# Reading a binder surface: a helical minibinder against sigma-70 region 4

The target is an RNA polymerase sigma-70 region 4 domain-containing protein from Caldilineaceae. Region 4 of such factors is best known for recognising the promoter's −35 element.

Target sequence: MEESTSKNRWAGVNRYLTALYGRPMESTDLLRGLGFGEASIAMLRMEHQEEFAERVVVGLHAQFLDSHNGDRLFYVITHFYGLDGEAPWLAEEIAAALKITPTRVRQIRTRAMRRHKSVQEVGRLEEILRDAADGCLDAP

The binder is a small helical protein of 80 residues, and this is where it begins.

Starting binder sequence: MSKEEEYEELARRLKEIKKVFKEYRAKGDAKWSDFDIEITKLSLNLIARILARRKLSKSEARIIEALLKYFEKELKEEKR

Backbone model:
Amino acid sequence: MEESTSKNRWAGVNRYLTALYGRPMESTDLLRGLGFGEASIAMLRMEHQEEFAERVVVGLHAQFLDSHNGDRLFYVITHFYGLDGEAPWLAEEIAAALKITPTRVRQIRTRAMRRHKSVQEVGRLEEILRDAADGCLDAP
Amino acid sequence: MSKEEEYEELARRLKEIKKVFKEYRAKGDAKWSDFDIEITKLSLNLIARILARRKLSKSEARIIEALLKYFEKELKEEKR
């Protein structure tokens, strides 16, 4: 809700998920679909929000490493959605940093999204979310 | 290897990677772009925060190890 407008990593992850799924989608929605109970989801949202998002972003970086120019793809995605915990950048700002055109930045983003919509890559994303949640909620 | 030993090994690898990364940056090698440096710094900092909590799922430990291995290779190649 208002949390999606915050300048934090949790909000960035949710923006990325929304763009990837093409409809409003938060990490809590995905975790619920993965079988996490409401108590666990509330705990993650209330007590582990920042840590959970950090773990997800690390997992996303690893996911992008399988792509040719994965570092460039991950750079664009990070700033476009604010995965670094800062406000999202305009395509023009990313373009200036990479010394390419804003149109090229948008093409890179579109290509990354198309690749990551595959059944295989969605499965990896679900594993990333499950693993991040388990890490935050890990009991001895 | 125990879970505690696993944590210490990942922490040791991270510490070495950060050291090599600082040495590389100190050389002022123009070969690395500002965006390569930024993304590496981001992930190393996040991994450090995660490891400091000493709570990892088994899959997360594998993910972190894969990233550390990737950075070890990238920085080793830059050292020559």
């Amino acid at each position: 809700m208002e949390e999606s407008t915050s300048k934090n990593r949790w909000a960035g992850v949710n923006r990325y998920l929304t763009a990837l799924y093409g409809r409003p989608m938060e990490s809590t929605d995905l975790l619920r679909g993965l079988g996490f109970g409401e108590a666990s989801i509330a705990m993650l949202r209330m007590e582990h929000q920042e840590e959970f998002a950090e773990r997800v972003v690390v997992g996303l970086h690893a996911q992008f490493l399988d792509s040719h120019n994965g570092d460039r793809l991950f750079y664009v995605i990070t700033h476009f959605y604010g995965l670094d915990g800062e406000a999202p950048w305009l395509a023009e700002e990313i373009a200036a940093a990479l010394k390419i055109t804003p149109t090229r930045v948008r093409q890179i983003r579109t290509r990354a999204m198309r690749r990551h919509k595959s059944v295989q890559e969605v499965g990896r994303l679900e594993e990333i979310l499950r693993d991040a949640a388990d890490g935050c909620l890990d009991a001895p | 290897m125990s879970k505690e030993e696993e944590y210490e090994e990942l922490a040791r690898r991270l510490k070495e990677i950060k050291k090599v990364f600082k040495e590389y940056r100190a050389k002022g090698d123009a070969k690395w772009s500002d965006f390569d440096i930024e993304i590496t710094k981001l992930s190393l900092n996040l991994i450090a925060r995660i490891l400091a909590r000493r709570k990892l799922s088994k899959s997360e430990a594998r993910i972190i190890e894969a990233l550390l291995k990737y950075f070890e290779k990238e920085l080793k190649e830059e050292k020559r």

Nobody has measured binding here; the structures and every effect described below are computed by a structure prediction model.

Where does the binder sit? Its second and third helices, and the loop between them, face the target. In the middle, the binder's Leu46, Ile47, Ile50 and Leu67 lie around the target's Val58, with target residues His61, Ala62 and Leu65 close by. Charges ring this greasy centre: the binder's Arg49 pairs with the target's Glu54, its Arg53 with Glu51, and its Glu60 with Arg55. At one end, the binder's Phe35 meets the target's Arg72, Tyr75 and Leu98. At the other, the loop approaches the target's C-terminal tail.

Each variant below is compared with the template, meaning the best design so far.

## Ile63 to Leu, Phe71 to Met

Are isoleucine 63 to leucine and phenylalanine 71 to methionine, both on the third helix, likely to hurt the interaction? Yes, the prediction is that they hurt it badly, and the template stays unchanged. In the template, Ile63 grazes the target's Val58, Gly59, Ala62 and Asp131, while Phe71 rests on His61. With both mutations, the model no longer places the binder with confidence, so there are no new contacts to read. Both swaps keep an oily side chain, and the old contacts alone do not explain so large a loss.

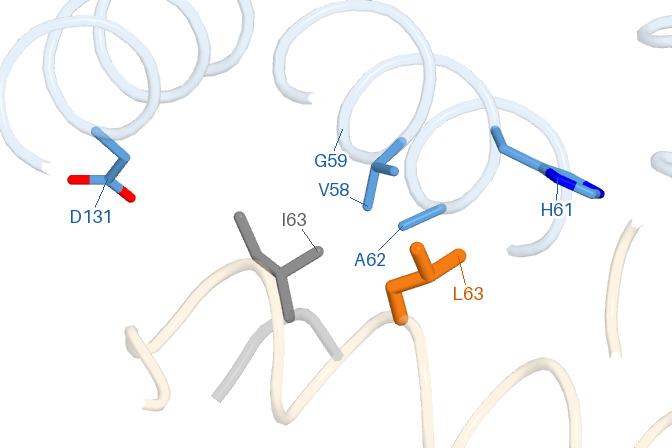
Isoleucine 63 to leucine, with the old side chain in gray, the new one in orange and target residues Val58, Gly59, His61, Ala62 and Asp131 in blue. These views use one predicted model apiece and draw its polar contacts as dashes; the discussion ignores those that don't recur across predictions.

## Phe35 to His, Lys55 to Arg

Is the variant with phenylalanine 35 to histidine, on the second helix, and lysine 55 to arginine, in the loop, a gain or a loss for binding? Seemingly a gain, by the model's prediction, and both mutations enter the template. His35 keeps the target's Tyr75 and Leu98 but gives up Arg72. Lys55 offers only a backbone hydrogen bond to the target's Arg55. The binder's new Arg55 keeps that bond, and its side chain adds a salt bridge to Glu51, a hydrogen bond to the backbone of Gly135 and contact with Pro140. It also sits near the target's own Arg55, a like charge. The added partners may outweigh that repulsion, though the two mutations are not separated.

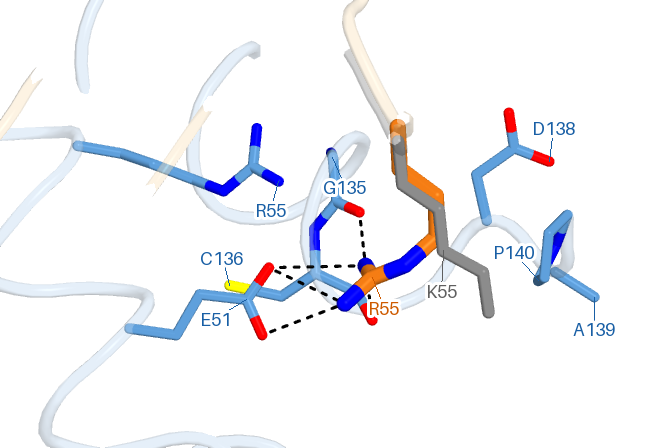
Lysine 55 to arginine, beside target residues Glu51, Arg55, Gly135, Cys136, Asp138, Ala139 and Pro140.

## Glu38 to Asp, Leu46 to Met, Arg55 to His

How does the variant with glutamate 38 to aspartate, leucine 46 to methionine and arginine 55 to histidine fare against the template? It is predicted to fare worse, so none of the three is kept. On the second helix, Glu38 hydrogen-bonds to the target's His79; the shorter Asp38 holds no steady contact. Met46 keeps Leu46's neighbours, Glu54, Val57 and Val58, and adds the target's Arg9. In the loop, His55 retains the backbone bond to the target's Arg55 and touches Ala139 and Pro140, but loses the links to Glu51 and Gly135. Those lost polar links, at positions 38 and 55, are a plausible cause; the variant cannot say which matters more.

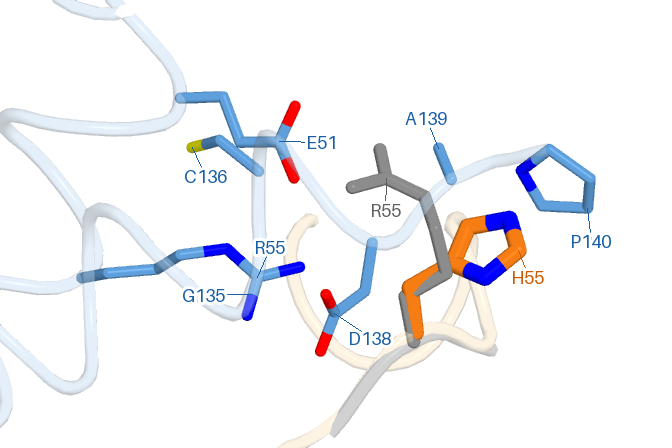
Arginine 55 to histidine, beside target residues Glu51, Arg55, Gly135, Cys136, Asp138, Ala139 and Pro140.

## Glu38 to Pro, Arg55 to Ala, Leu56 to Phe

Do glutamate 38 to proline, arginine 55 to alanine and leucine 56 to phenylalanine make the binder stick better? No, binding is predicted to become far worse, and the template stands. All three positions end without a steady target contact: Pro38 loses His79, Ala55 loses everything Arg55 held, and Phe56 loses even Leu56's light touch on the target's Arg55. Elsewhere, the binder's His35 leaves Tyr75 and Leu98, and its Arg49 no longer lies against Glu54. Proline tends to disrupt the middle of a helix, which may contribute, but three mutations share this result.

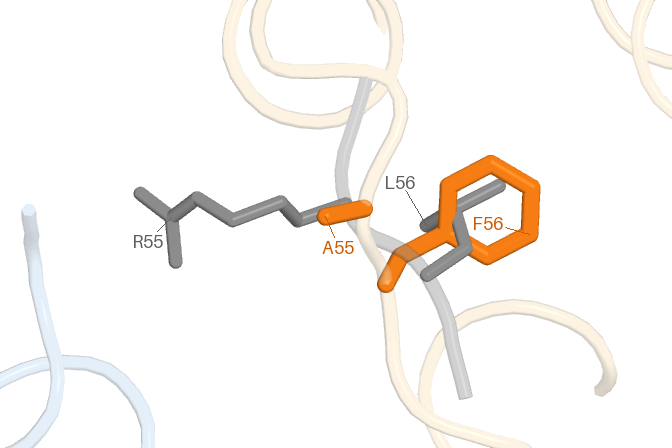
Arginine 55 to alanine and leucine 56 to phenylalanine, with the old binder laid onto the new pose and no target residue close enough to be drawn.

## Asp36 to Thr, Ser43 to Thr, Glu74 to Leu

Would aspartate 36 to threonine, serine 43 to threonine and glutamate 74 to leucine hurt the interaction? No, they are predicted to help, and all three join the template. On the second helix, Asp36 sits near the target's Asp71, acid facing acid; Thr36 only brushes it. Thr43 keeps Ser43's hydrogen bond to His61 and also rests against that residue. On the third helix, position 74 has no steady contact before or after. Nearby, His35 regains Arg72, Glu38 now lies against Tyr75, and Ile39 reaches His61. Removing a like charge is one likely contributor, but the variant does not isolate it.

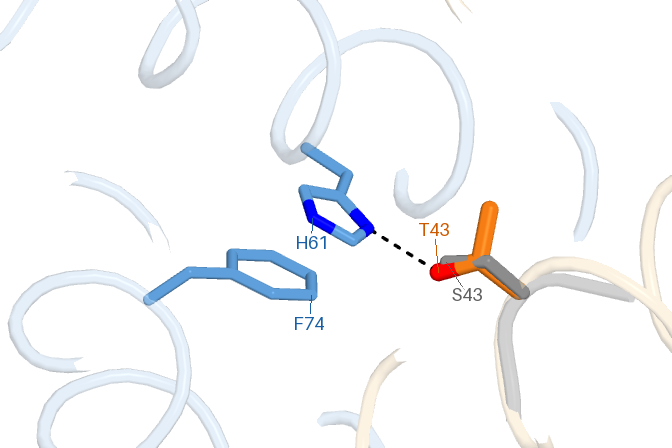
Serine 43 to threonine, beside target residues His61 and Phe74.

## Ala66 to Met, Leu67 to Phe, Tyr70 to Glu

On the third helix, is the variant with alanine 66 to methionine, leucine 67 to phenylalanine and tyrosine 70 to glutamate a gain or a loss? Seemingly a loss, the model predicts, so the template is untouched. Met66 gains the target's Ala62 and Leu65, where Ala66 only skims Leu65. Phe67 keeps Leu67's neighbours: Val58, His61, Ala62 and Leu65. Tyr70, however, rests on Leu65 and hydrogen-bonds to Asp71, and Glu70 does neither. An acid is probably a poor match for Asp71, although the binder's Ser59 and Phe71 also lose their contacts with Asp131 and His61.

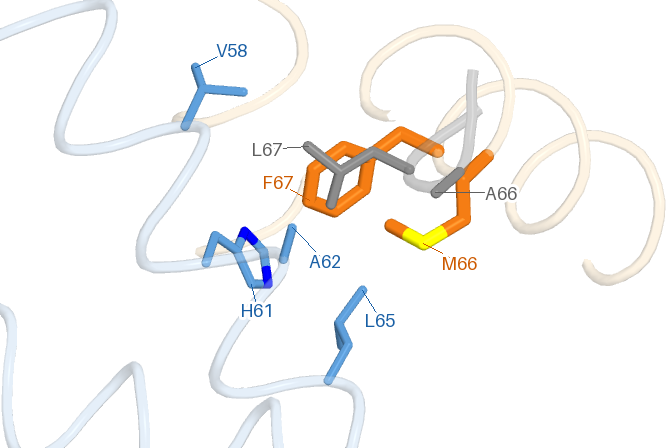
Leucine 67 to phenylalanine and alanine 66 to methionine, beside target residues Val58, His61, Ala62 and Leu65.

## Glu38 to Ile, Lys41 to Ala, Leu56 to Ile

How does the variant with glutamate 38 to isoleucine, lysine 41 to alanine and leucine 56 to isoleucine compare with the template? It is predicted to fare about equally, and the template is kept. Ile38 still lies against the target's Tyr75 but gives up the hydrogen bond to His79. Position 41 touches nothing steadily in either version, and position 56 merely grazes the target's Arg55 in both. The binder's Ser59 also loses Asp131. Perhaps oily contact with Tyr75 makes up for the lost polar one.

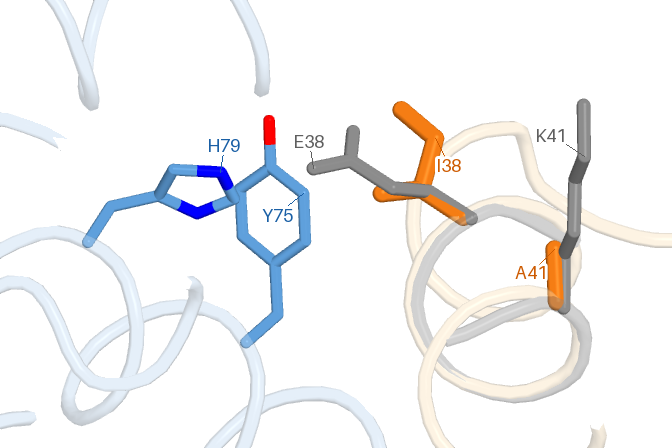
Glutamate 38 to isoleucine and lysine 41 to alanine, beside target residues Tyr75 and His79.

## Glu38 to Ile, Ile39 to Thr, Lys41 to Ala

Now let isoleucine 39 to threonine accompany glutamate 38 to isoleucine and lysine 41 to alanine: does the binder stick better? No, binding is predicted to stay roughly where it was, and the template does too. Ile39 touches the target's His61, Asp71, Phe74 and Tyr75; the smaller Thr39 keeps only the last two. Ile38 again trades His79 away while holding Tyr75, and position 41 remains idle. The binder's Leu42 picks up Phe74 as its Leu67 lets go of Leu65. That new contact may partly offset the losses.

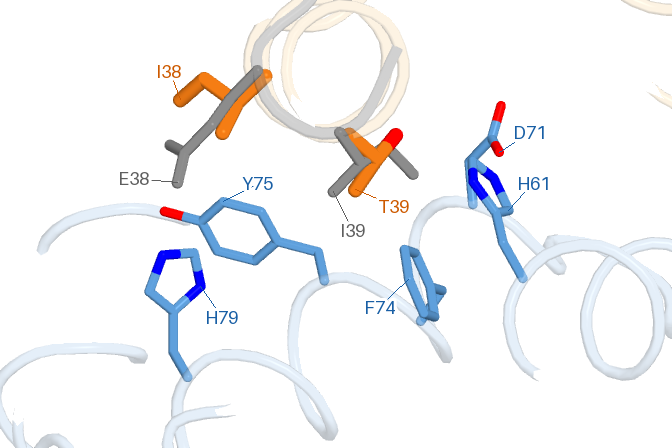
Isoleucine 39 to threonine and glutamate 38 to isoleucine, beside target residues His61, Asp71, Phe74, Tyr75 and His79.

## Glu38 to Ile, Ser57 to Thr

Are glutamate 38 to isoleucine and serine 57 to threonine likely to hurt the interaction? No, it probably stays the same, by prediction, and neither is carried forward. Ile38 behaves as before, keeping Tyr75 without His79. In the loop, Ser57 skims the target's Asp131 and Asp134, while Thr57 settles against Asp134. The binder's Ser59 loses Asp131. Threonine's extra bulk may explain the firmer touch, but it brings no predicted advantage.

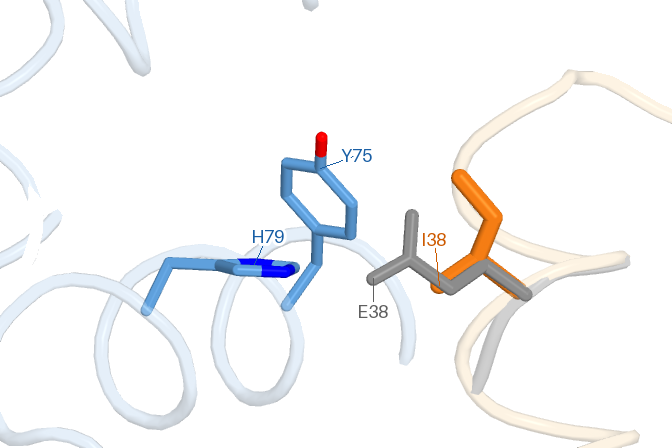
Glutamate 38 to isoleucine, beside target residues Tyr75 and His79.

## Ile39 to Leu, Leu46 to Ile, Arg55 to Ala

Is the variant with isoleucine 39 to leucine, leucine 46 to isoleucine and arginine 55 to alanine a gain or a loss? Seemingly a loss, in the model's prediction, and the template remains. Leu39 drops the target's His61, and Ile46 drops Val57. Ala55 keeps the backbone bond to the target's Arg55 and touches Ala139, but loses the salt bridge to Glu51, the bond to Gly135 and contact with Asp138. The binder's His35, Glu38 and Arg53 also lose partners. Alanine's lack of charge is a likely part of the cost, not provably the whole.

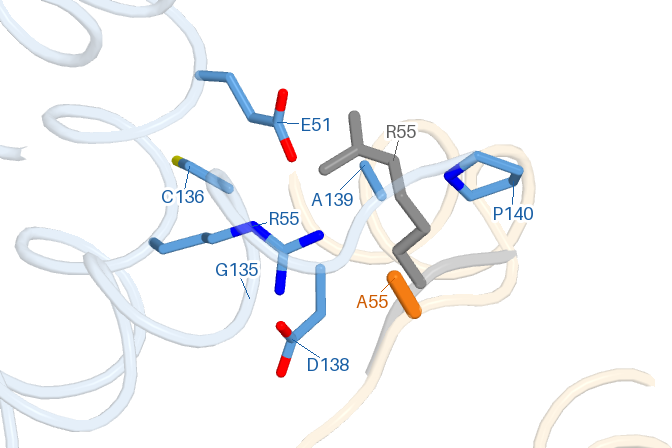
Arginine 55 to alanine, beside target residues Glu51, Arg55, Gly135, Cys136, Asp138, Ala139 and Pro140.

## Leu56 to Ile, Ser57 to Thr, Glu65 to Asp

How does the variant with leucine 56 to isoleucine, serine 57 to threonine and glutamate 65 to aspartate fare? About equally, the model predicts, leaving the template in place. Ile56 grazes the target's Arg55 just as Leu56 does. Thr57 rests on Asp134, Ser59 loses Asp131, and position 65, on the third helix, has no steady contact either way. These are mild swaps at lightly used positions, which probably accounts for the small effect.

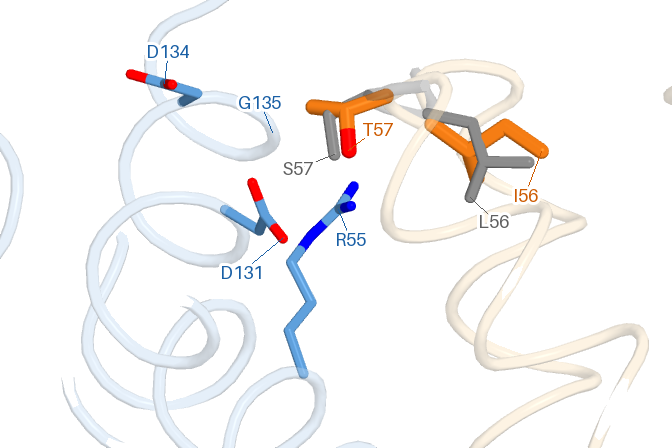
Serine 57 to threonine and leucine 56 to isoleucine, beside target residues Arg55, Asp131, Asp134 and Gly135.

## Leu46 to Gln, Glu60 to Pro

Do leucine 46 to glutamine and glutamate 60 to proline improve binding? No, they are predicted to make it worse, and the template holds. Gln46 keeps the target's Val57 and Val58 and gains a hydrogen bond to Arg9, but leaves Glu54. At the start of the third helix, Glu60 forms a salt bridge with the target's Arg55; Pro60 keeps only Asp131. Proline has no charge to offer that arginine, a likely cost, though polar glutamine in an oily spot may add its own.

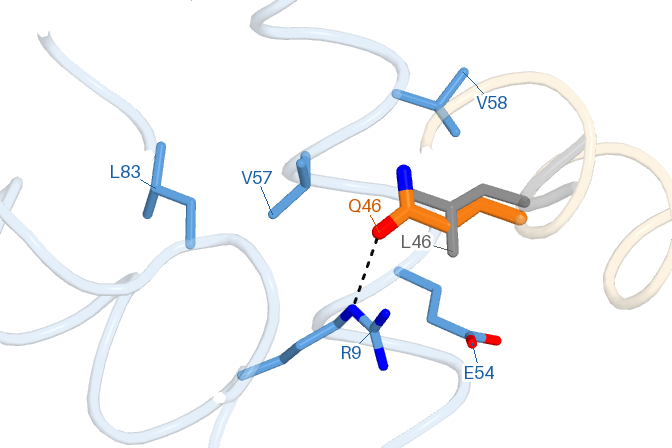
Leucine 46 to glutamine, beside target residues Arg9, Glu54, Val57, Val58 and Leu83.

## Arg55 to Lys, Ala66 to Tyr

Would arginine 55 to lysine and alanine 66 to tyrosine hurt the interaction? No, it probably stays the same, the model predicts, and the template keeps Arg55 and Ala66. Lys55 holds the backbone bond to the target's Arg55 and contact with Asp138, but loses Glu51 and Gly135. On the third helix, Tyr66 lies against Ala62 and hydrogen-bonds to the target's Asp66, while the binder's Leu67 loses Leu65. Tyrosine's new contacts may compensate for lysine's missing ones, or neither may matter much.

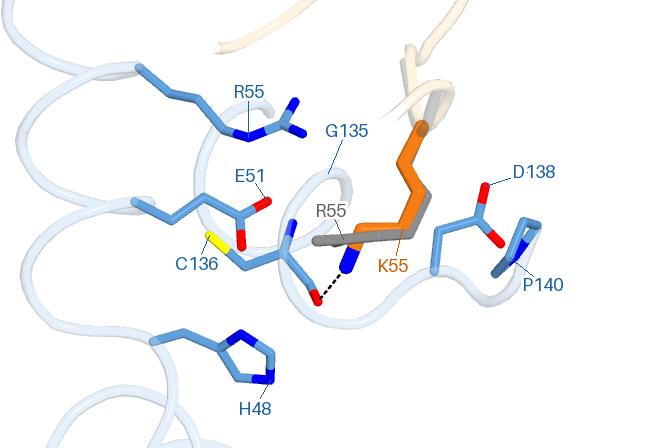
Arginine 55 to lysine, beside target residues His48, Glu51, Arg55, Gly135, Cys136, Asp138 and Pro140.

## Glu38 to Ile, Ser57 to Thr, Ser59 to Gly

With serine 59 to glycine added to glutamate 38 to isoleucine and serine 57 to threonine, do we see a gain or a loss? Seemingly neither; the prediction is a wash, and the template stays. Gly59, at the start of the third helix, only skims the target's Asp131, where Ser59 rests on it. Thr57 now touches Asp131 and Asp134 and hydrogen-bonds to Asp131. Ile38 again forgoes His79, and the binder's Ile63 gains Val58 and Gly59. Thr57 may be covering for the side chain that glycine lacks.

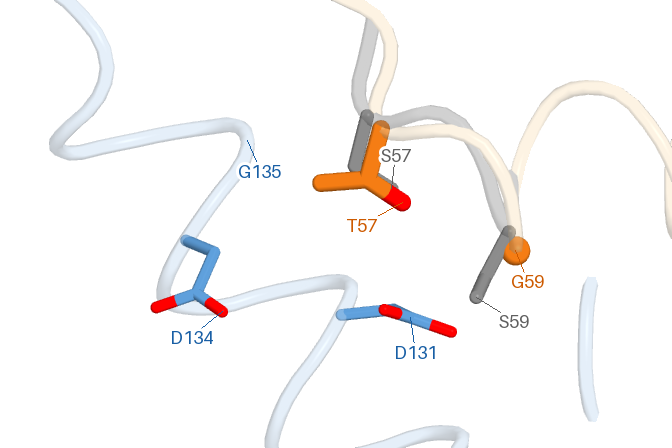
Serine 57 to threonine and serine 59 to glycine, beside target residues Asp131, Asp134 and Gly135.

## Lys22 to Arg, Glu38 to Ile

How does the variant with lysine 22 to arginine, on the first helix, and glutamate 38 to isoleucine fare? It is predicted to fare about equally, and the template does not change. Position 22 has no steady target contact in either form, so this is our cleanest look at position 38. Ile38 keeps Tyr75 and loses the hydrogen bond to His79, seemingly without penalty. The inference is that this bond contributes little, or that a greasier side chain repays it.

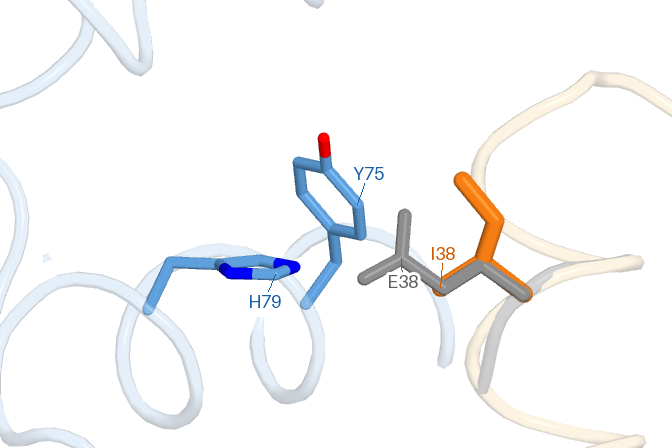
Glutamate 38 to isoleucine, beside target residues Tyr75 and His79.

## Tyr70 to His, Phe71 to Thr

Do tyrosine 70 to histidine and phenylalanine 71 to threonine make the binder stick better? No, binding is predicted to stay roughly level, and the template is retained. His70 keeps both of Tyr70's contacts, resting on Leu65 and hydrogen-bonding to Asp71. Thr71 loses the target's His61. Elsewhere, Ile63 gains Val58, while Ile39 and Ser59 each lose an aspartate. Histidine, aromatic and polar like tyrosine, probably suits this spot for the same reasons.

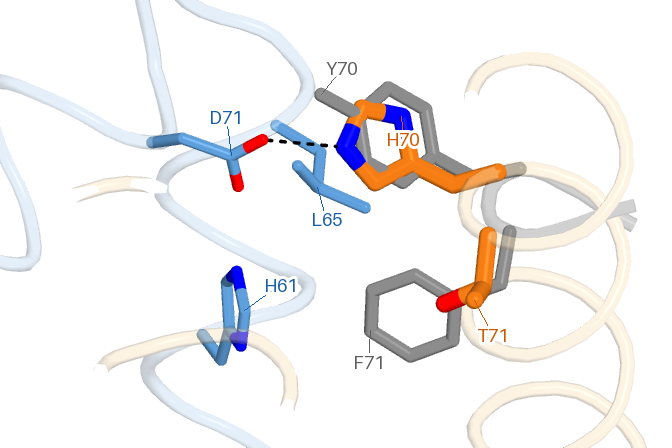
Tyrosine 70 to histidine and phenylalanine 71 to threonine, beside target residues His61, Leu65 and Asp71.

## Glu38 to Ile, Ile39 to Thr, Arg53 to Thr

Is the variant with glutamate 38 to isoleucine, isoleucine 39 to threonine and arginine 53 to threonine likely to hurt the interaction? No, it probably stays the same, by prediction, and the template is again kept. Arg53, late in the second helix, has salt bridges to the target's Glu51 and Glu54; Thr53 replaces them with a hydrogen bond to the target's Arg55. Ile38 and Thr39 keep their reduced contacts, and Leu42 gains Phe74. The contacts do not explain why losing two salt bridges costs so little; perhaps nearby arginines still satisfy the acids.

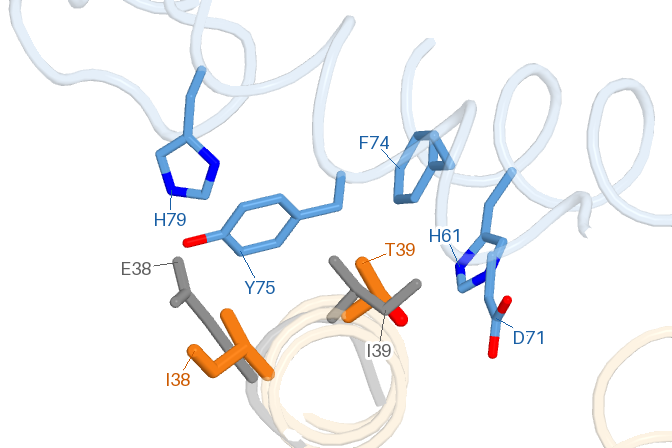
Isoleucine 39 to threonine and glutamate 38 to isoleucine, beside target residues His61, Asp71, Phe74, Tyr75 and His79.

## Where the design ends

The best design is the template carrying histidine 35, threonine 36, threonine 43, arginine 55 and leucine 74. It is predicted to be far better than the starting binder, and the model is confident of its interface.

Final binder sequence: MSKEEEYEELARRLKEIKKVFKEYRAKGDAKWSDHTIEITKLTLNLIARILARRRLSKSEARIIEALLKYFEKLLKEEKR

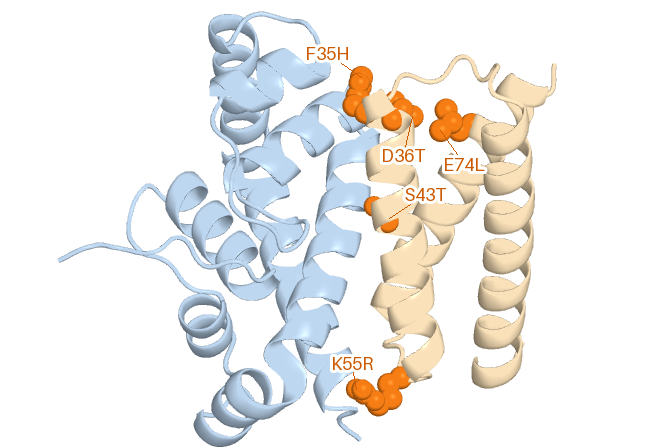
The whole final complex, with the target in pale blue, the binder in pale orange and the side chains that differ from the start as orange spheres.

## What this target wants from a binder

The predictions favor an oily core facing the target's Val58. Leucine is the safe choice at position 46: methionine, isoleucine and glutamine there all appear in worse variants, though always with companions. Leu67 belongs to the same core, and phenylalanine there was tried only within a losing set.

Around the core, they favor charges that answer the target's. Glu60 suits the target's Arg55, while Arg49, never varied, faces Glu54. At position 55, arginine arrives with a gain and lysine holds level in company; histidine and alanine appear only in losing variants. Arg53 looks more replaceable than its salt bridges suggest.

Near the target's Asp71, the predictions favor avoiding acids: threonine at 36 arrives with a gain, and glutamate at 70 with a loss. Tyrosine or histidine suits position 70. Threonine at 43 fits beside His61.

Some positions forgive. Isoleucine at 38 is repeatedly neutral, whereas aspartate and proline there occur in losing variants. Threonine is tolerated at 39, 57 and 71, in company. What the predictions most advise against is proline within the second helix and uncharged side chains at 55, with the caution that mutations made together share the blame.